# A nanobody interface on an Armillaria double-psi beta-barrel protein

A loop-borne phenylalanine, contacted by the nanobody's framework, CDR1 and CDR3 together, was the most distinctive residue of the site. The target was an RlpA-like double-psi beta-barrel domain-containing protein from Armillaria. All structures and all effects on binding reported here came from computation, with no experimental measurement.

Target sequence: MVSLKHYALSVALLSAVMINAFTGPSTFYTPYGFVPGACGVIAESDGVSLSISLYDSSAHCGESIQVQYNGRTITVKVADECTSCAANGIELAADAFQQLDSLNKGIIPVTWNYV

Starting nanobody: EVQLVESGGGLVQAGDSLRLSCTASGRIVSRANIAWFRQAPGKEREFVSVINAKYGLTDYADSVRGRFSISADSAKNTVYLQMNSLKPEDTAVYYCAVDRNGRGVYFRREEDVYHWGQGTQVTVSS

The two are predicted to dock like this:
Amino acid sequence: MVSLKHYALSVALLSAVMINAFTGPSTFYTPYGFVPGACGVIAESDGVSLSISLYDSSAHCGESIQVQYNGRTITVKVADECTSCAANGIELAADAFQQLDSLNKGIIPVTWNYV
Amino acid sequence: EVQLVESGGGLVQAGDSLRLSCTASGRIVSRANIAWFRQAPGKEREFVSVINAKYGLTDYADSVRGRFSISADSAKNTVYLQMNSLKPEDTAVYYCAVDRNGRGVYFRREEDVYHWGQGTQVTVSS
Repeated sequence: MVSLKHYALSVALLSAVMINAFTGPSTFYTPYGFVPGACGVIAESDGVSLSISLYDSSAHCGESIQVQYNGRTITVKVADECTSCAANGIELAADAFQQLDSLNKGIIPVTWNYV
Repeated sequence: EVQLVESGGGLVQAGDSLRLSCTASGRIVSRANIAWFRQAPGKEREFVSVINAKYGLTDYADSVRGRFSISADSAKNTVYLQMNSLKPEDTAVYYCAVDRNGRGVYFRREEDVYHWGQGTQVTVSS
């Protein structure tokens, strides 16, 4: 007779969801341009540009990211590739950057993820 | 359709000052990144200074920092470069330029330029 007690406990084992926050420098751009960027849009005041490796051949165009700095959080939309950025770098619109710190900082360390 | 017209170049002595002007078409000085570049004979064109009047941002190449000052008069749609303590090494054609992609004060490369002015010659004799 087979024992019914050999069933494994199907605990609601929460799968560890890997929450991969990106960390790197953020610079800024001023939202006034004459040509569309890599995502096919003109630079916007709620936009962000990603470094070449993060841009990943337009894979993330139009996606939103949530950016955190010193307890402040903003949401911006991927609009362009930043060819001058560091490998983990992003470039926030100046108006978005100003929500995190003064433009006089030039570069700030941020944490961000896709939302 | 963007036009940039430089003026104020000339021949001066080492230690002298000059003020260059860049008058733009439209209302771009109040919104866009406007920069000065220069090209000495036989050299690549190099960044000198940039301003964004909307955000009150300026930056300078290390070779001119402390000697040159960039400013804007948005009402006249004009950007100025005040050049003090001029050296023979400052001899170049000076170009006004507008940013292609809104790089802010990180607008430093020729490939980021949307439109160039015609240039104005500055010659500094020893």

Residues were numbered sequentially along each chain, without an antibody numbering scheme. Mutations always refer to the binder, and each trial was made on the template, the best design up to that point.

In the starting model, the binder's Val2, Ile28, Val98 and Tyr114 surrounded that phenylalanine, target Phe34. Binder Tyr55 lay between the target's Thr30 and Pro31 and its helical residues Ala94, Asp95 and Leu103, while binder Arg103 formed a salt bridge with target Glu91.

## CDR1 and CDR3 along the target's aromatic residues

In trial 1, A32H outperformed the starting design in silico and became the template. The CDR1 alanine had rested against target Tyr32. Histidine kept that contact, hydrogen-bonded to the Tyr32 backbone and reached target Phe34, although binder Asn52 lost its hydrogen bond to target Thr30. A polar ring probably suited a spot offering both aromatic surface and a backbone partner.

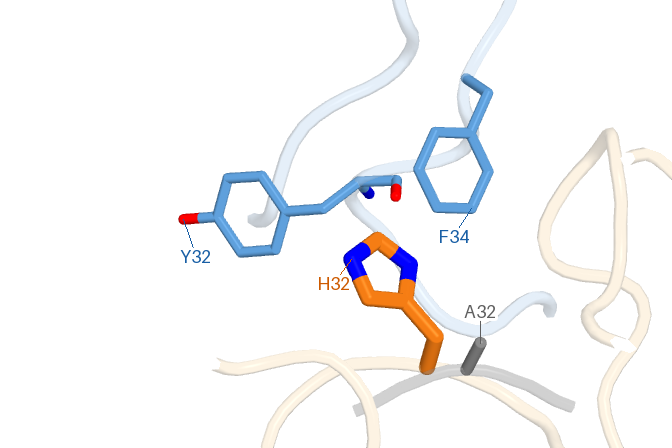
A32H beside target Tyr32 and Phe34, with the old side chain in gray, the new one in orange and target residues in blue. These views use one predicted model apiece and draw its polar contacts as dashes; the text counts only contacts that most of the models share.

Trial 2 combined R27W + D99E + G104Y, which outperformed the template in silico and replaced it. Position 27 made no stable target contact with either side chain, and position 99 still only grazed target Phe34. In CDR3, Gly104 had skimmed target Thr30, whereas tyrosine packed against target Phe28. Binder Val105 also gained contact with Phe28, and binder Arg103 added a salt bridge to target Asp80 and a hydrogen bond to the Glu81 backbone. The new aromatic pairing was a plausible contributor, but it was not tested alone.

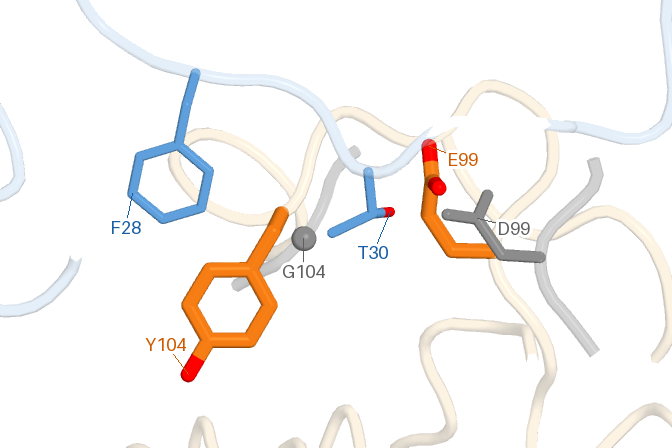
G104Y and D99E, shown with target Phe28 and Thr30.

V105K, in trial 3, performed on a par with the template in silico and was not kept. The CDR3 valine had packed on target Thr27 and Phe28, while lysine only brushed Thr27 and Ile107. Elsewhere, binder Trp27 came to rest on target Phe34. The valine's packing therefore seemed dispensable, or was offset by that gain.

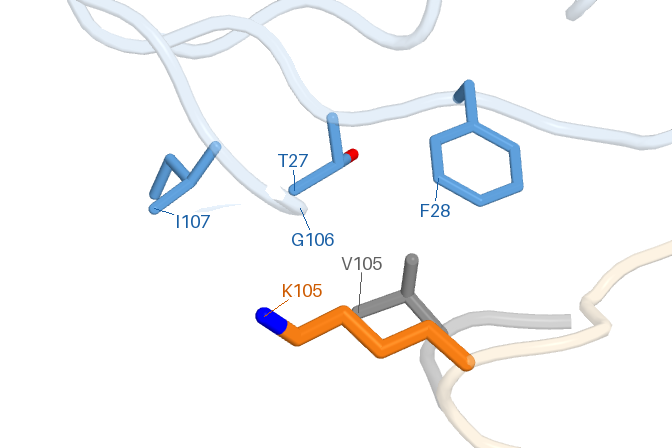
V105K among target Thr27, Phe28, Gly106 and Ile107.

With G102Y in trial 4, the design underperformed the template in silico by a wide margin. The CDR3 glycine had hydrogen-bonded to target Thr30 through its backbone. Tyrosine kept part of that bonding, packed against target Tyr29, Thr30, Pro31, Gly33 and Ala43, and hydrogen-bonded to Asp80. These added contacts did not explain the outcome. A bulky ring may have crowded the site or strained a turn that needed glycine's flexibility.

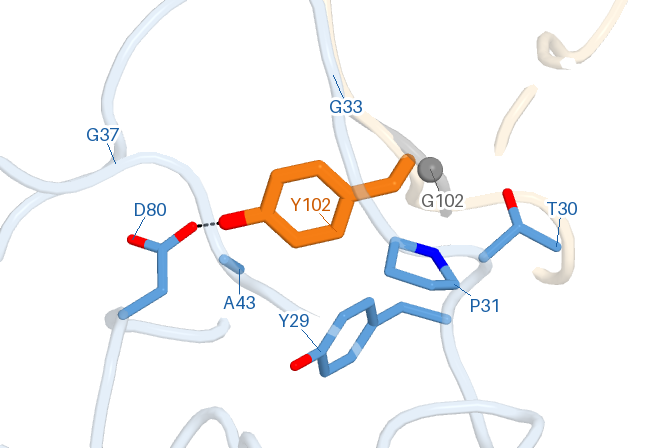
G102Y with target Tyr29, Thr30, Pro31, Gly33, Ala43 and Asp80.

Trial 5 introduced Y104M + Y106H + Y114M and severely underperformed in silico. In the template, binder Tyr104 had packed on target Phe28, Tyr106 on target Ser84, and Tyr114 on target Phe34 and Val35. The variant could not be placed reliably, so its contacts were unknown. Losing broad tyrosine surfaces at both ends of the site was a possible cause.

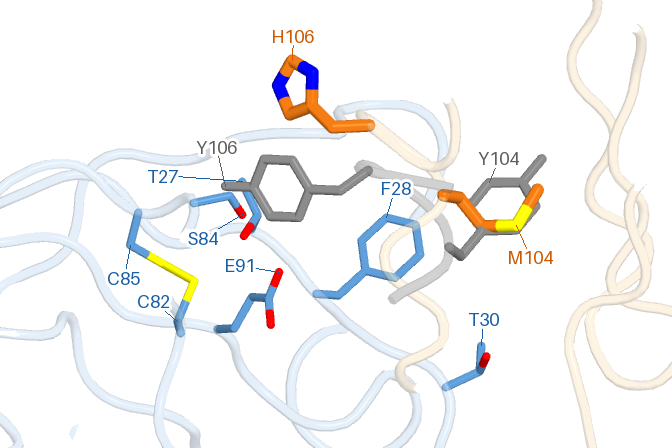
Y106H and Y104M near target Thr27, Phe28, Thr30, Ser84 and Glu91.

## CDR2 and the flanks of the CDR3 loop

Y55K + E99K + Y104R, tested in trial 6, also underperformed heavily in silico. In CDR2, Tyr55 had packed against target Thr30, Pro31, Ala94, Asp95 and Leu103 and hydrogen-bonded to Asp95. Binder Glu99 had been marginal to the interface, and Tyr104 had covered target Phe28. No dependable binding mode emerged. Flexible, positively charged side chains were probably poor substitutes for the rings, even with the acidic Asp95 nearby.

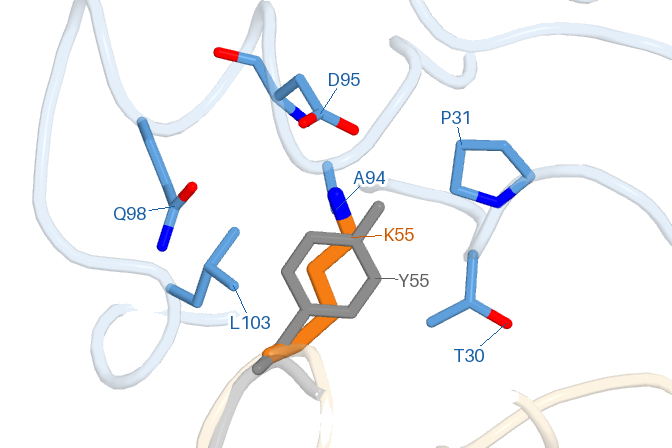
Y55K, laid onto the earlier design's pose, with target Thr30, Pro31, Ala94, Asp95, Gln98 and Leu103.

In trial 7, V29L + N101Y + V105K outperformed the template in silico and was carried forward. CDR1 position 29 stayed clear of the target, and Lys105 again gave up the valine's packing. Binder Asn101 had only skimmed target Thr30, Gly33 and Val35, but tyrosine settled against Val35, a contact that binder Tyr114 lost. Binder Trp27 gained packing on target Phe34, and binder Arg31 on target Tyr32. Because V105K alone had been neutral, Tyr101 was a likely contributor, though an indirect effect of Leu29 remained possible.

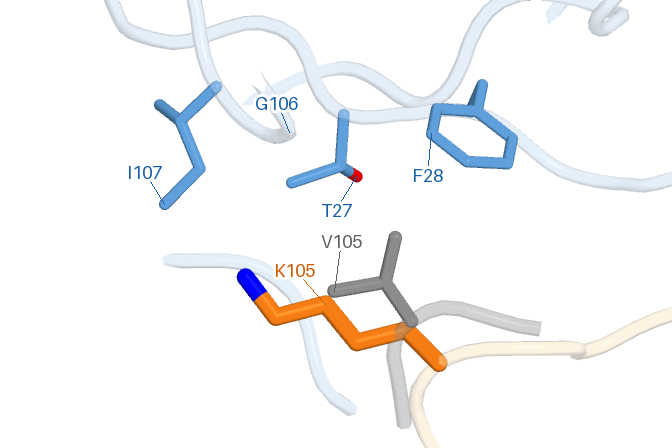
V105K shown with target Thr27, Phe28, Gly106 and Ile107.

The variant of trial 8, N52S + V98L + Y101G, underperformed in silico. CDR2 position 52 remained at the edge of target Thr30, and Leu98 packed on target Phe34 as valine had. Glycine at 101 abandoned target Val35 and merely grazed Gly33, while binder Val2 and Ile28 slipped off Phe34. Thinner cover over this hydrophobic loop apparently outweighed new contacts from binder His32 to target Tyr32 and from binder Lys54 to target Asp95.

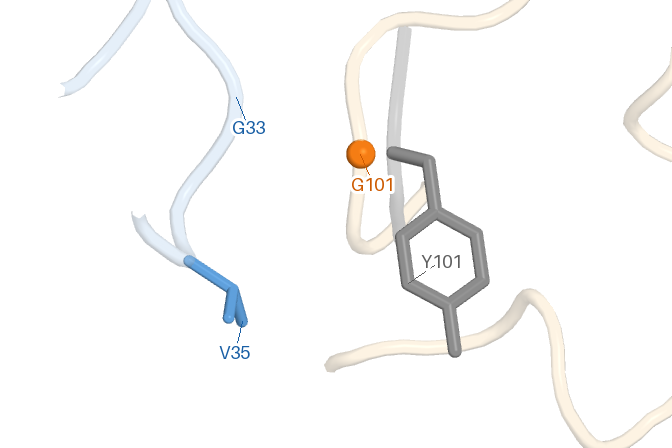
Y101G next to target Gly33 and Val35.

Trial 9, H32S + N33P + Y104S, underperformed sharply in silico, and its pose was unresolved. Binder His32 had engaged the target's Tyr32 backbone and Phe34 ring, binder Asn33 had packed against and hydrogen-bonded to target Thr30, and binder Tyr104 had only lightly touched target Phe28 and Thr30. Serine offered much less surface than either ring, and proline lacked a hydrogen-bond donor. Any of these changes could have contributed.

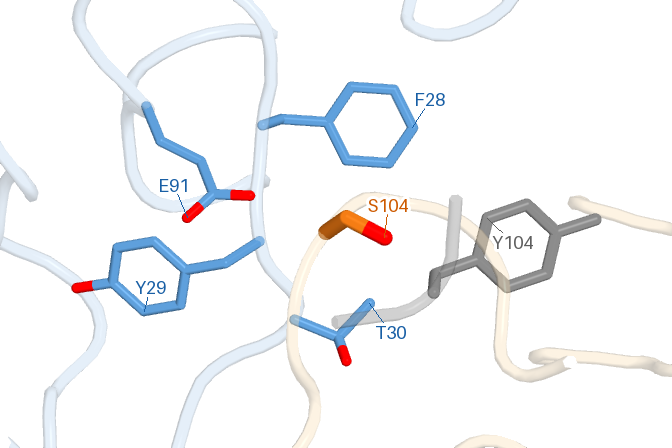
Y104S, superimposed on the earlier design's pose, with target Phe28, Tyr29, Thr30 and Glu91.

## The acidic patch and neighboring hydrophobic contacts

R103F + Y106G + Y114M greatly underperformed in silico in trial 10. Binder Arg103 had formed salt bridges with target Asp80 and Glu91 and a hydrogen bond to the Glu81 backbone, none of which a phenylalanine side chain could supply. The other mutations removed the rings lying on target Ser84 and Phe34. Without a trustworthy pose, these losses could not be weighed against each other.

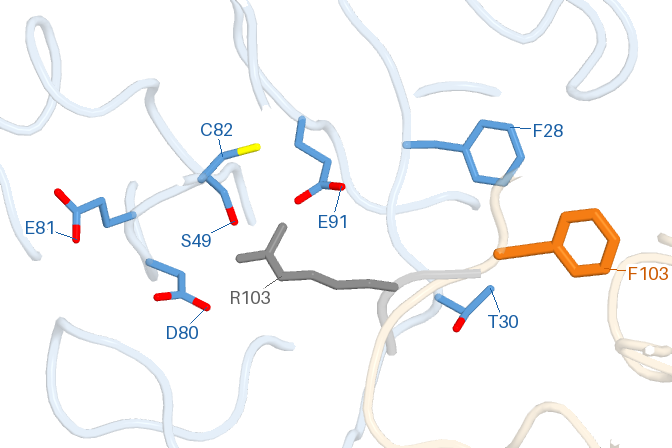
R103F, placed on the earlier design's pose, with target Phe28, Thr30, Asp80, Glu81 and Glu91.

For Y55N + L57M + R103L in trial 11, the result was again marked underperformance in silico, with no reliable placement. Asparagine was probably too small to span the surface that binder Tyr55 had covered, and leucine could not pair with the target's carboxylates as Arg103 had. L57M was a milder change to a CDR2 residue that had packed on target Phe28 and Leu103, but its own effect was unknown.

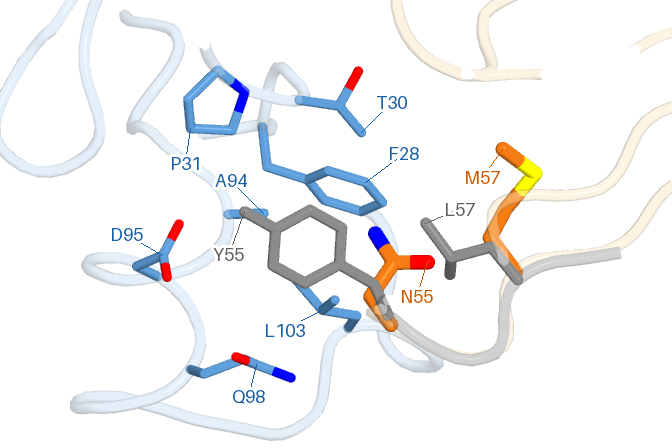
Y55N and L57M, laid onto the earlier design's pose, with target Phe28, Thr30, Pro31, Ala94, Asp95 and Leu103.

Trial 12 made V98W + Y101W + Y114G, which underperformed substantially in silico. Binder Val98 and Tyr114 had packed on target Phe34, and Tyr101 on target Val35. The model gave no credible arrangement for the variant. The tryptophans may have been too large to fit, while glycine would have removed one wall of the pocket around Phe34.

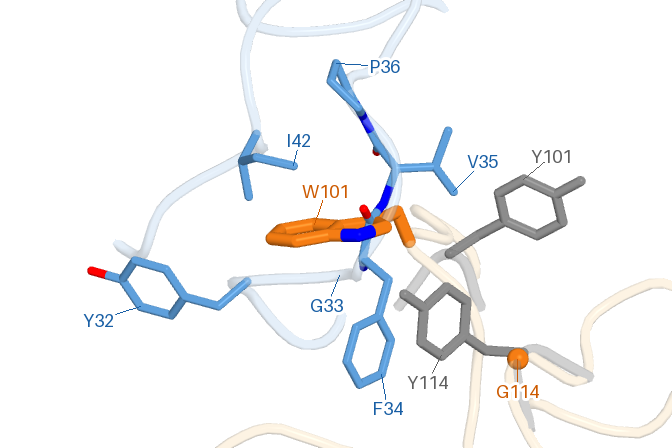
Y101W and Y114G, overlaid on the earlier design's pose, with target Tyr32, Gly33, Phe34, Val35 and Pro36.

In trial 13, W27R + H32A + Y101G underperformed the template in silico by a large margin. Binder Trp27 and His32 had both packed on target Phe34, and Tyr101 on target Val35. Arginine made no lasting contact, alanine lost the hydrogen bond to the target's Tyr32 backbone, and glycine only brushed the loop. The pose shifted and gained contacts at target Phe28 and Thr30, but binder Arg100 lost its backbone pairing with Phe34. Together, the rings appeared to have held the loop in register.

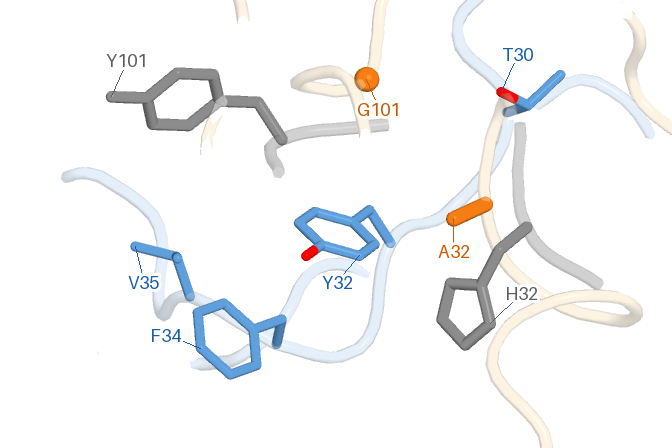
H32A and Y101G with target Thr30, Tyr32, Phe34 and Val35.

N52D + R103D + Y104Q, in trial 14, strongly underperformed in silico and yielded no convincing pose. Binder Asn52 and Tyr104 had made only glancing contacts, whereas Arg103 had been paired with target Asp80 and Glu91. Reversing its charge would be expected to turn attraction into repulsion, although the other mutations may have added to the loss.

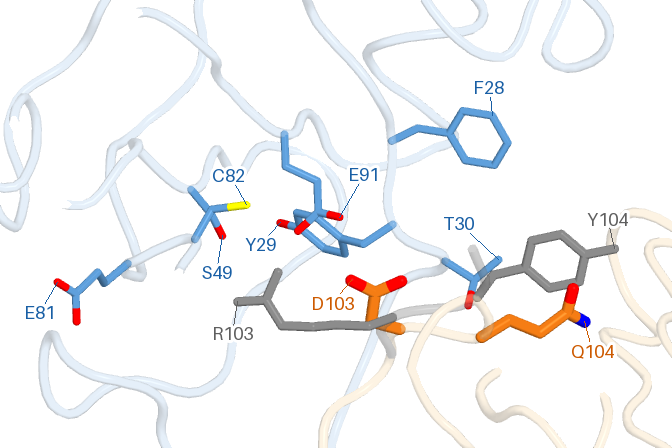
R103D and Y104Q near target Phe28, Tyr29, Thr30, Glu81 and Glu91.

## The binder loops around target Thr30

Trial 15 combined I28T + N33S + A53P, outperformed the template in silico and became the new template. In CDR1, Thr28 gave up isoleucine's packing on target Phe34, and Ser33 kept asparagine's hydrogen bond to target Thr30 without its packing. CDR2 position 53 had no stable contact before or after.

The gains lay elsewhere: binder His32 packed on target Tyr32, binder Asn52 packed on target Thr30, and binder Lys54 formed a salt bridge with target Asp95. Backbone hydrogen bonding to Thr30 passed from binder Gly102 to Tyr104, and binder Arg103 released the target's Glu81 backbone. The mutated residues' own contacts did not account for the improvement, which may have reflected a resettling of the loops, perhaps with proline stiffening CDR2.

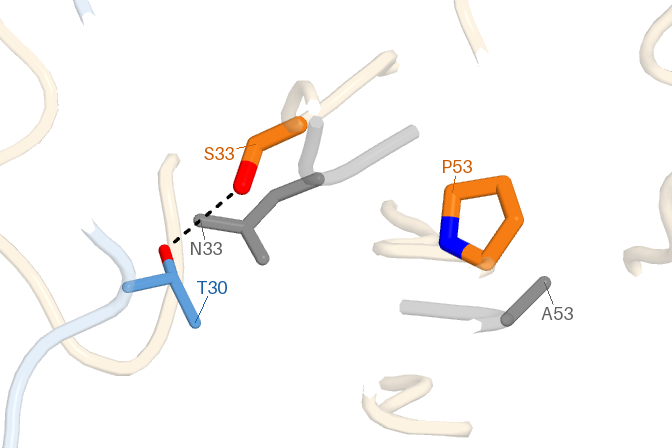
N33S and A53P, shown with target Thr30.

With H32A + Y104S + K105V in trial 16, the design underperformed considerably in silico. Binder Ala32 still touched target Phe34 but lost histidine's packing and hydrogen bond at target Tyr32. Ser104 packed on target Thr30 yet kept only part of the backbone bonding, and Val105 lost the contact lysine had by then made with target Phe28. Binder Arg31, Ser33 and Lys54 also lost interactions, although Asn52 regained its hydrogen bond to Thr30. Shrinking the rings probably loosened the wider interface.

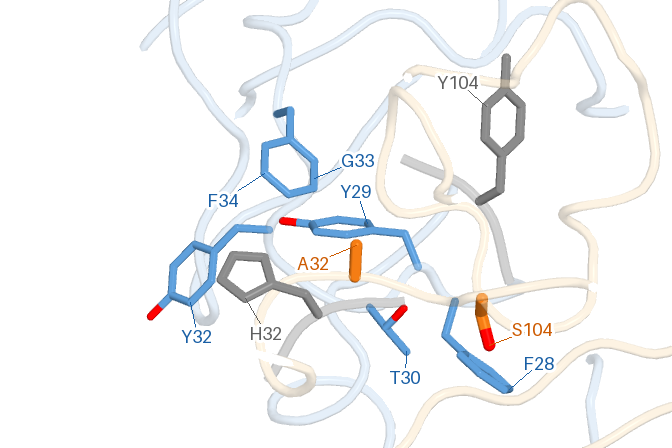
H32A and Y104S with target Phe28, Tyr29, Thr30, Tyr32, Gly33 and Phe34.

## The resulting interface

The best design came from trial 15 and carried R27W + I28T + V29L + A32H + N33S + A53P + D99E + N101Y + G104Y + V105K. It far outperformed the starting nanobody in silico, and its interface was predicted with confidence.

Final nanobody: EVQLVESGGGLVQAGDSLRLSCTASGWTLSRHSIAWFRQAPGKEREFVSVINPKYGLTDYADSVRGRFSISADSAKNTVYLQMNSLKPEDTAVYYCAVERYGRYKYFRREEDVYHWGQGTQVTVSS

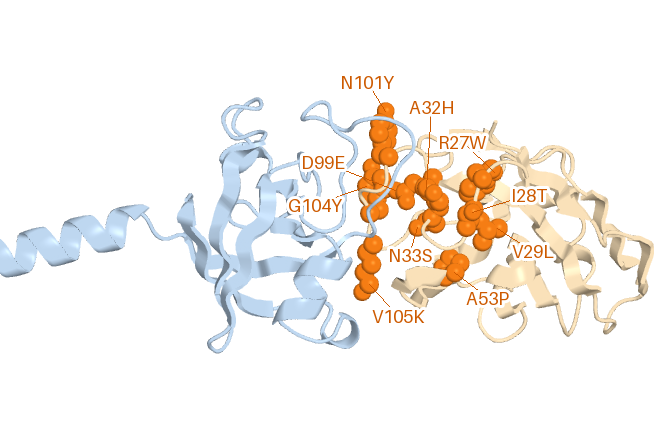
The whole final complex, with the target in pale blue, the binder in pale orange and side chains that differ from the start as orange spheres.

The predictions favored enclosing the target's Phe34 and Val35 with hydrophobic and aromatic side chains, supplied by binder Val2, Trp27, Val98, Tyr101 and Tyr114, with Arg100 pairing backbone to backbone. They favored histidine at binder position 32, against target Tyr32 and Phe34, and a small hydrogen-bonding residue at 33 for target Thr30. Tyrosines were preferred at binder position 55, beside the target's helical residues, and at 104, along Thr30. Positive charges at binder positions 103 and 54 matched target Asp80 and Asp95, while position 105 tolerated valine or lysine.

The predictions disfavored a bulky ring in place of binder Gly102, as well as combinations that removed the charge of Arg103 or stripped the rings from binder positions 32, 55, 101, 104 or 114. Only A32H, V105K and G102Y were tested singly, so the other preferences remained inferences from grouped mutations.